# Refining a nanobody against a PadR family regulator

The target is a bacterial transcriptional regulator of the PadR family, and the binder is a nanobody of 113 residues. Every structure and binding outcome here is a prediction from modeled complexes, and none has been measured.

Target sequence: MSLEFILLGLLRRPASGYDLKKFFDEGIGYFWAAELSQIYPTLKRLEKRGWVRSRAAASKRGSGRRVYVTTPAGRRALREWLRGEPQFGDERFAYLAQVYFMDELKDLRQTIRFFGRMRDHFATKLDALRMLDRRWAEADPRYPDDLPTSELHLQLTLRKGLLSLEAHVLWCDEAIRRMGARLPGAKPRRPQPKRAS

Starting design: DVQLVESGGGLVQPGGSLRLSCAASESIVFVIFLAWYRQGPGEQRELVAVISIFGSTYYADSVKGRFTISRDNAKNMVYLLMSNLRPEDTAVYYCNRGNVDPWGQGTQVTVSS

Modelled complex:
Amino acid sequence: MSLEFILLGLLRRPASGYDLKKFFDEGIGYFWAAELSQIYPTLKRLEKRGWVRSRAAASKRGSGRRVYVTTPAGRRALREWLRGEPQFGDERFAYLAQVYFMDELKDLRQTIRFFGRMRDHFATKLDALRMLDRRWAEADPRYPDDLPTSELHLQLTLRKGLLSLEAHVLWCDEAIRRMGARLPGAKPRRPQPKRAS
Amino acid sequence: DVQLVESGGGLVQPGGSLRLSCAASESIVFVIFLAWYRQGPGEQRELVAVISIFGSTYYADSVKGRFTISRDNAKNMVYLLMSNLRPEDTAVYYCNRGNVDPWGQGTQVTVSS
């Protein structure tokens, strides 16, 4: 499972489960879509295998927290995974299945509203990534073309996220326009040029 | 968003050393980059140093070889060790996540005889 190796990579630096949760909730990590309820069971499995170790650490809030770090054995496992073929996920987008079957409701206006909610979701995420992209460019004169290779790999994933979310927003906008044109009572438009096929 | 509070400034003679500290209100372990800026009297704020999530660093030409940026993720701290200070290093120094509001109060560094 990809989550195990993602955690091995992130924990090359000591981090808590809370830090990992924030990484997946915010920024670039949201594209790595880890179910948050799986983080601690996965850490437990990794520790049992000897791929991760942990220690209790003091918290500024007065409660203890557990800090995890990838072991040498875990780093070897990570490198073996990285040498493998690209893993095309078995990602399942429930929202695509909802769209696929939406005709069951027999109400195109409901589908339009559903796309509106998806568009808002994607646009919010896109704004966050655009802000990060701009902030990095303004803060680091090496960005993006002269970054060291470690930062280059991270930036490649940010770039993929930007392109993907832009396409998702465009998809929603196009779908809403096409469905809107089919609604009963839609006003006739001026004569339009013949569409190219 | 992480709140960043600067400290450690002061009056120092030319050639002296000083270490600035930046305390973060939240974990910085996955913050992609952190930077020090400075603003001298009547000048625009300028970049001094950057440190990435992976620990790589960048320095403005005016401070290369004299300043060292570092981060301590366990303590949520970023540091700027300044050596061989010159009068032109006199400024208010700020820690930031990339030239974005809000800015902290900064910490004054004054280099004079």

Residues are numbered sequentially along each chain, without an antibody numbering scheme.

In the starting design, CDR1 sets F30 against target L10, A15, D19, L20 and F23, while I32 and F33 lie against target W136 and its neighbors. CDR2 gathers around target E151 and reaches the loop holding P141 and R142. CDR3 sits beside target R135. Each candidate is made from the working design, the best so far, and compared with it.

## S56G

Binder S56, in CDR2, hydrogen-bonds to target E151. The predicted effect of S56G is a looser hold on the target.

Glycine hardly reaches E151, and a new bond from binder S25 to the target's R61 does not make up the difference. The serine hydroxyl probably matters as a partner for the carboxylate, so S56 stays.

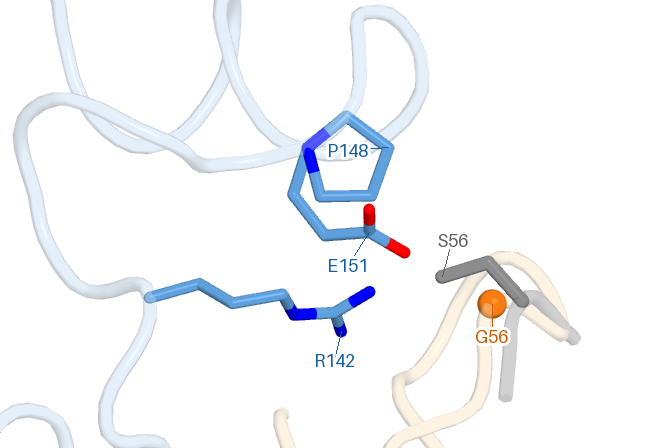
S56G near target R142, P148 and E151, with the old side chain gray, the new one orange and target residues blue. Throughout, dashed lines are the polar contacts of just the one model drawn; the text goes by what most predictions agree on, which may be fewer bonds.

## F30L/Y58T

Binder F30 covers the largely nonpolar patch around target L10, L20 and F23, and Y58 rests on target P141 and R142. Given F30L/Y58T, predicted binding drops sharply.

L30 keeps only F23, while T58 still meets P141 and hydrogen-bonds to R142. Uncovering the patch is a plausible cause, though the two mutations cannot be separated. Neither is kept.

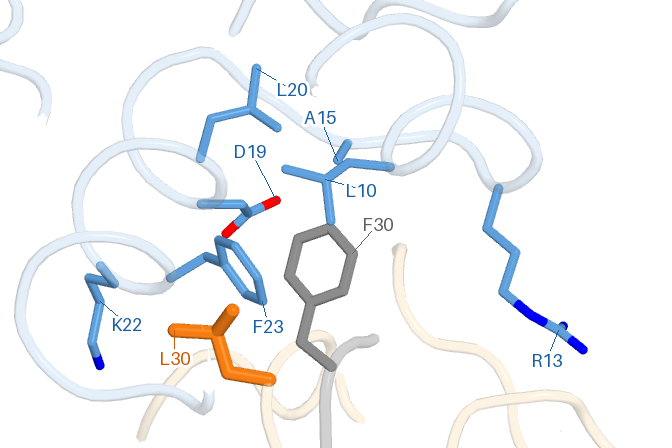
F30L with target L10, A15, D19, L20 and F23.

## F30Y/I53F/V100G

This candidate changes F30 on that same patch, I53 against target R13, and V100 against target R135. By the model's reckoning, it is a much weaker binder than the working design.

Y30 lies against target K22, F23 and E26, away from L10 and L20. F53 meets target F23 instead of R13, and G100 scarcely reaches R135. The vacated patch may again be responsible, along with the other lost contacts. The starting design remains in place.

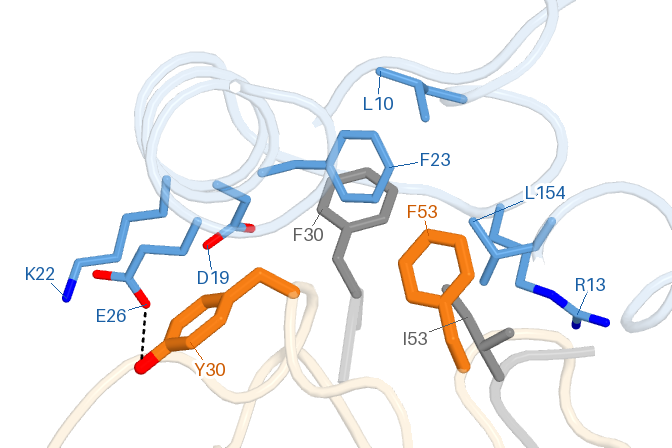
F30Y and I53F with target L10, R13, K22, F23 and E26.

## F30L/F54D/G98T

Besides F30, this candidate alters F54, which lies against target R13, S150, E151 and L154, and G98, which grazes target R135 and A139. All told, it is predicted to bind far more weakly.

The model finds no reliable placement for the binder, so there are no new contacts to interpret. Removing two interface aromatics at once may be too much. The set is discarded.

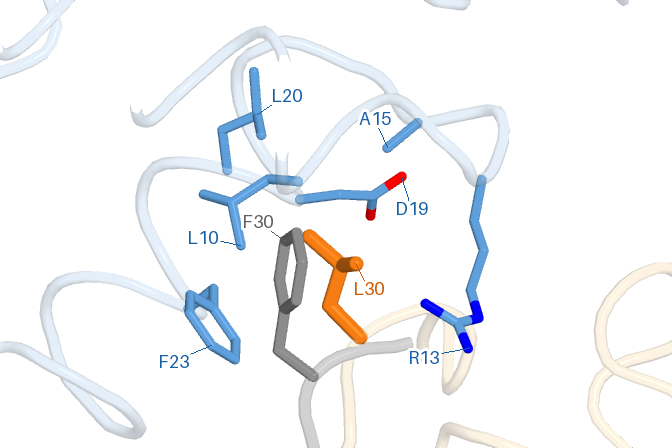
F30L with target L10, R13, A15, L20 and F23.

## V29Y/F30Y/N99T

Binder V29 touches only target D19, F30 covers the nonpolar patch, and N99 brushes target E138. The modeled effect of V29Y/F30Y/N99T is a tighter hold.

Y29 takes over much of the patch, lying against target R13, A15, D19, L20 and F23 and hydrogen-bonding to R13 and the L10 backbone. Y30 meets target K22, F23, E26 and G27, and T99 hydrogen-bonds to E138.

F30Y also appeared in a much weaker candidate, and the likely difference is that another ring now fills the space it leaves. No mutation is isolated here, and all three enter the working design.

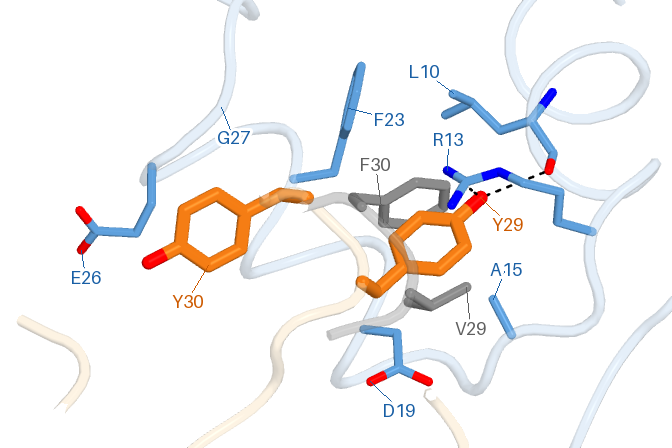
V29Y and F30Y with target L10, R13, D19, F23 and E26.

## F33A

Binder F33, in CDR1, presses against target R135, W136 and A139. With F33A, predicted binding rises.

Alanine makes only glancing contact with W136 and A139, while binder R97 now lies against R135. The contacts do not fully explain the gain, but the ring may have crowded this helix. F33A is carried forward.

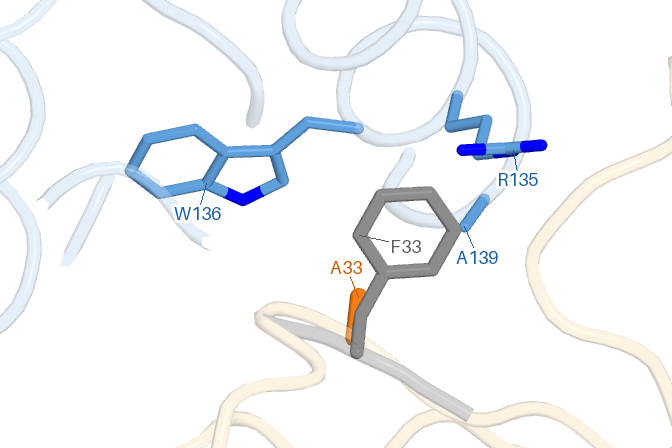
F33A beside target R135, W136 and A139.

## Y29W/I32L

Binder Y29 occupies the patch and bonds to target L10 and R13, while I32 touches target W136 and L154. By the model's reckoning, Y29W/I32L is about as good a binder as the working design.

W29 covers similar ground, keeping the backbone bond to R13 and bonding to the target's P14 backbone instead of L10. L32 keeps both neighbors. Either large aromatic seems to suit position 29, and the working design is unchanged.

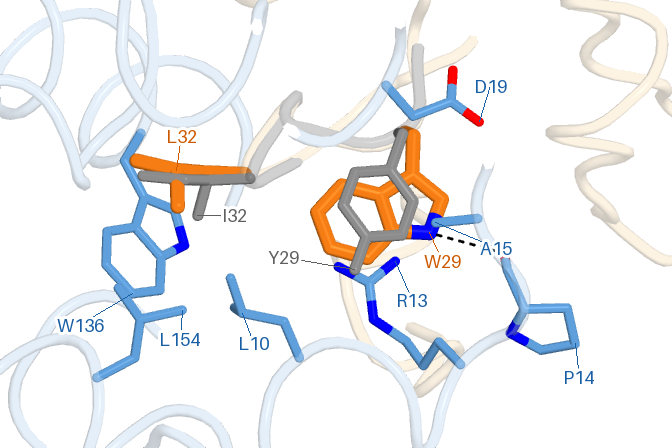
Y29W and I32L with target L10, R13, P14, W136 and L154.

## T57E

Binder T57, in CDR2, makes a backbone hydrogen bond with target R142. All told, the T57E variant is expected to bind about as before.

E57 keeps that bond and forms no salt bridge with the arginine. The side chain probably matters little when the contact runs through the backbone. T57 stays.

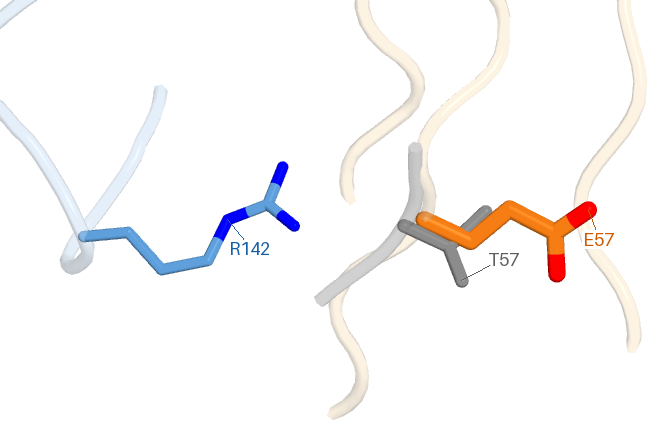
T57E beside target R142.

## Y58R/D101Q

Binder Y58 rests on target P141 and R142, and D101 forms a salt bridge with target R135. The predicted effect of Y58R/D101Q is a looser hold.

R58 touches the same residues but brings a positive charge beside R142. Q101 gives up the salt bridge, which binder D1 takes over, and binder V50 loses contact with target A139. Arginine may suit this loop less than a flat ring does, though either mutation could contribute. Both are dropped.

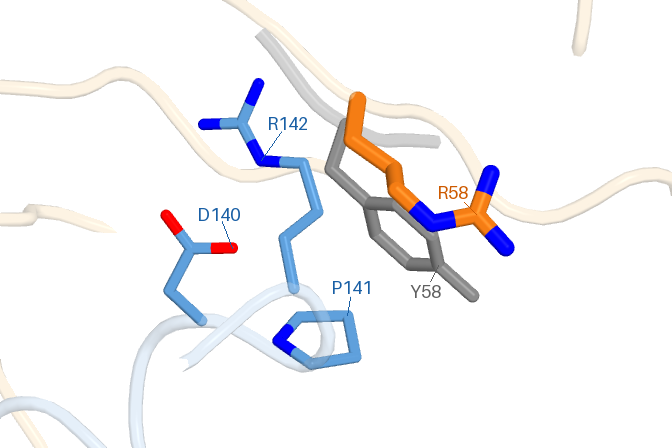
Y58R with target D140, P141 and R142.

## F54D

In the working design, F54 lies against target S150, E151 and L154. Given F54D alone, predicted binding drops.

D54 hydrogen-bonds to S150 but loses the ring's packing, and binder I32 also loses contact with L154. A carboxylate is probably a poor fit between a leucine and the acidic E151. F54 is retained.

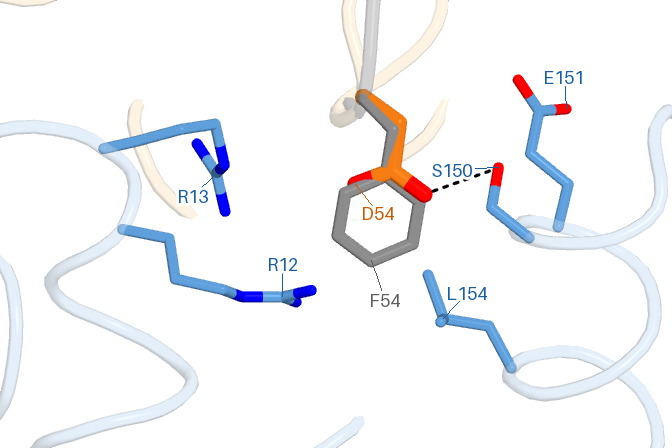
F54D with target S150, E151 and L154.

## D101S

This mutation replaces only D101, the CDR3 partner of target R135. By the model's reckoning, D101S is about as good a binder as the working design.

S101 hardly touches R135, and binder D1 again supplies the salt bridge. D101 therefore looks replaceable, which points toward Y58R as the earlier problem, although glutamine was never tested alone. D101 stays.

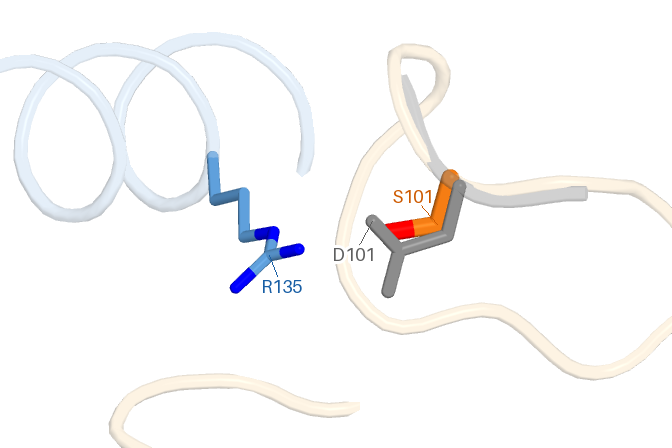
D101S beside target R135.

## S27T

Binder S27, in CDR1, hydrogen-bonds to target D19 and touches target Y18 and K22. All told, S27T makes no clear difference to predicted binding.

T27 keeps the D19 bond and the K22 contact, though not the one with Y18. The hydroxyl common to both residues probably does the useful work. The mutation is not adopted.

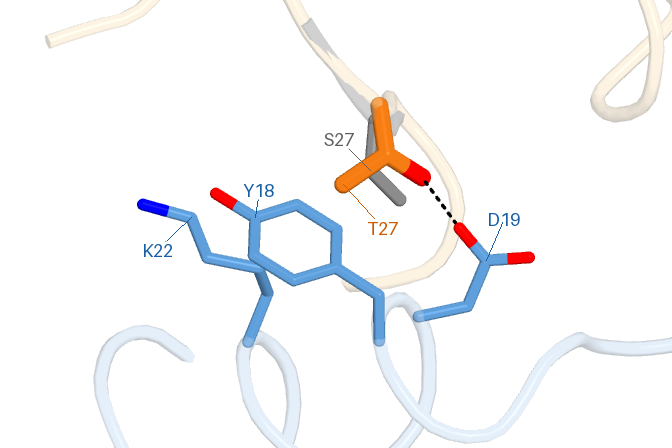
S27T with target Y18, D19 and K22.

## I32L

Here I32, against target W136 and L154, is changed on its own. The modeled hold is neither tighter nor looser.

L32 keeps both contacts and adds target L132. This nonpolar surface appears to accept either shape, and I32 remains.

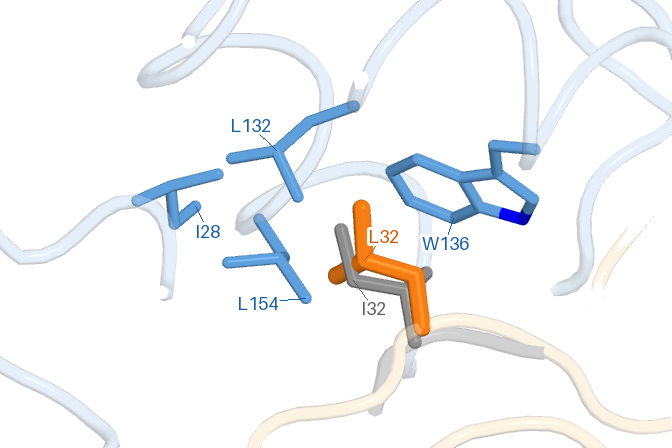
I32L with target I28, L132, W136 and L154.

## A35P/V100S

Binder A35 only grazes target A139, and V100 lies against target R134 and R135. Given A35P/V100S, predicted binding rises.

P35 sits against A139. S100 still touches R134 and hydrogen-bonds to target E138 through both side chain and backbone. Binder Y37 and T99 also gain hydrogen bonds with that residue. Better pairing around E138 and a closer fit at A139 may both help, and the two mutations join the working design together.

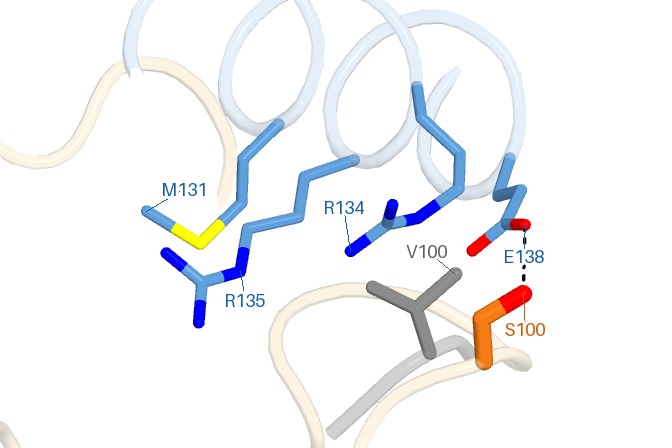
V100S with target M131, R134, R135 and E138.

## E26A/R97Y

Binder E26 forms a salt bridge with target K22, and R97 lies against target R135 despite their like charges. By the model's reckoning, E26A/R97Y roughly matches the working design.

A26 makes no lasting contact, while Y97 touches R135 without the repulsion. Binder D101 gains a salt bridge with target R134 but sits near the acidic E138, and Y37 loses its bond there. Gains and losses may cancel, and neither mutation is kept.

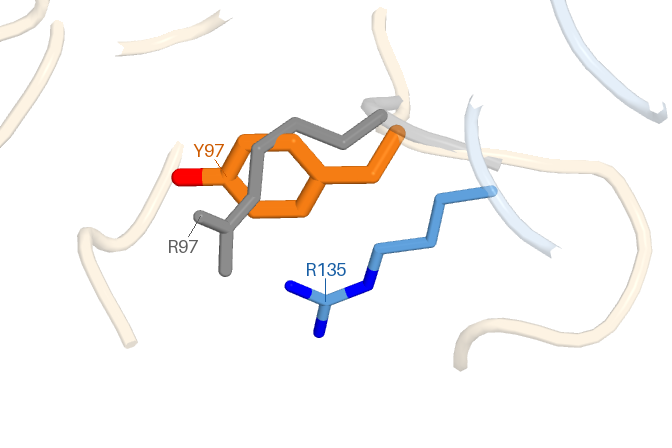
R97Y beside target R135.

## The resulting design

The best design carries V29Y/F30Y/F33A/A35P/N99T/V100S. It is predicted to bind far better than the starting design, and its interface is modeled with confidence.

Final sequence: DVQLVESGGGLVQPGGSLRLSCAASESIYYVIALPWYRQGPGEQRELVAVISIFGSTYYADSVKGRFTISRDNAKNMVYLLMSNLRPEDTAVYYCNRGTSDPWGQGTQVTVSS

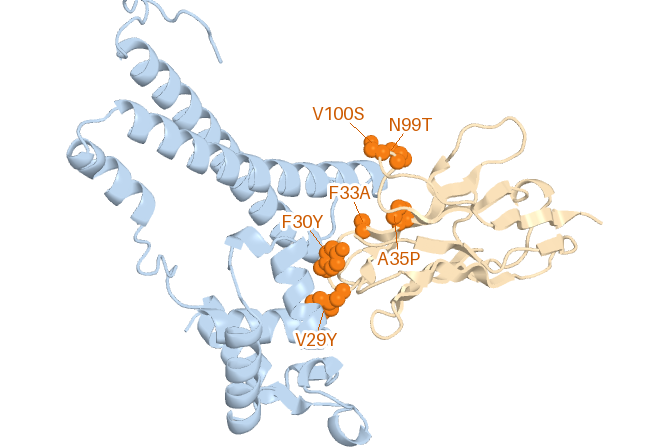
The whole final complex, with the target pale blue, the binder pale orange and the side chains that differ from the start as orange spheres.

## What this target wants

The predictions favor an aromatic ring on the target patch around L10, A15, L20 and F23. Tyrosine or tryptophan at binder position 29 serves, with Y30 alongside. They also favor isoleucine or leucine at 32 against target W136 and L154, phenylalanine at 54, and the small alanine at 33.

Among polar contacts, they favor hydroxyls at binder 27 for target D19 and at 56 for target E151. The stronger designs brought in T99 and then S100 near target E138, with P35 against A139, although each arrived with other mutations. Y58 is best left on the target's P141–R142 loop, while positions 57 and 101 tolerate the substitutions tried singly.

The predictions argue against replacing F30 without another ring to cover its patch, and against phenylalanine at 33, aspartate at 54 or glycine at 56.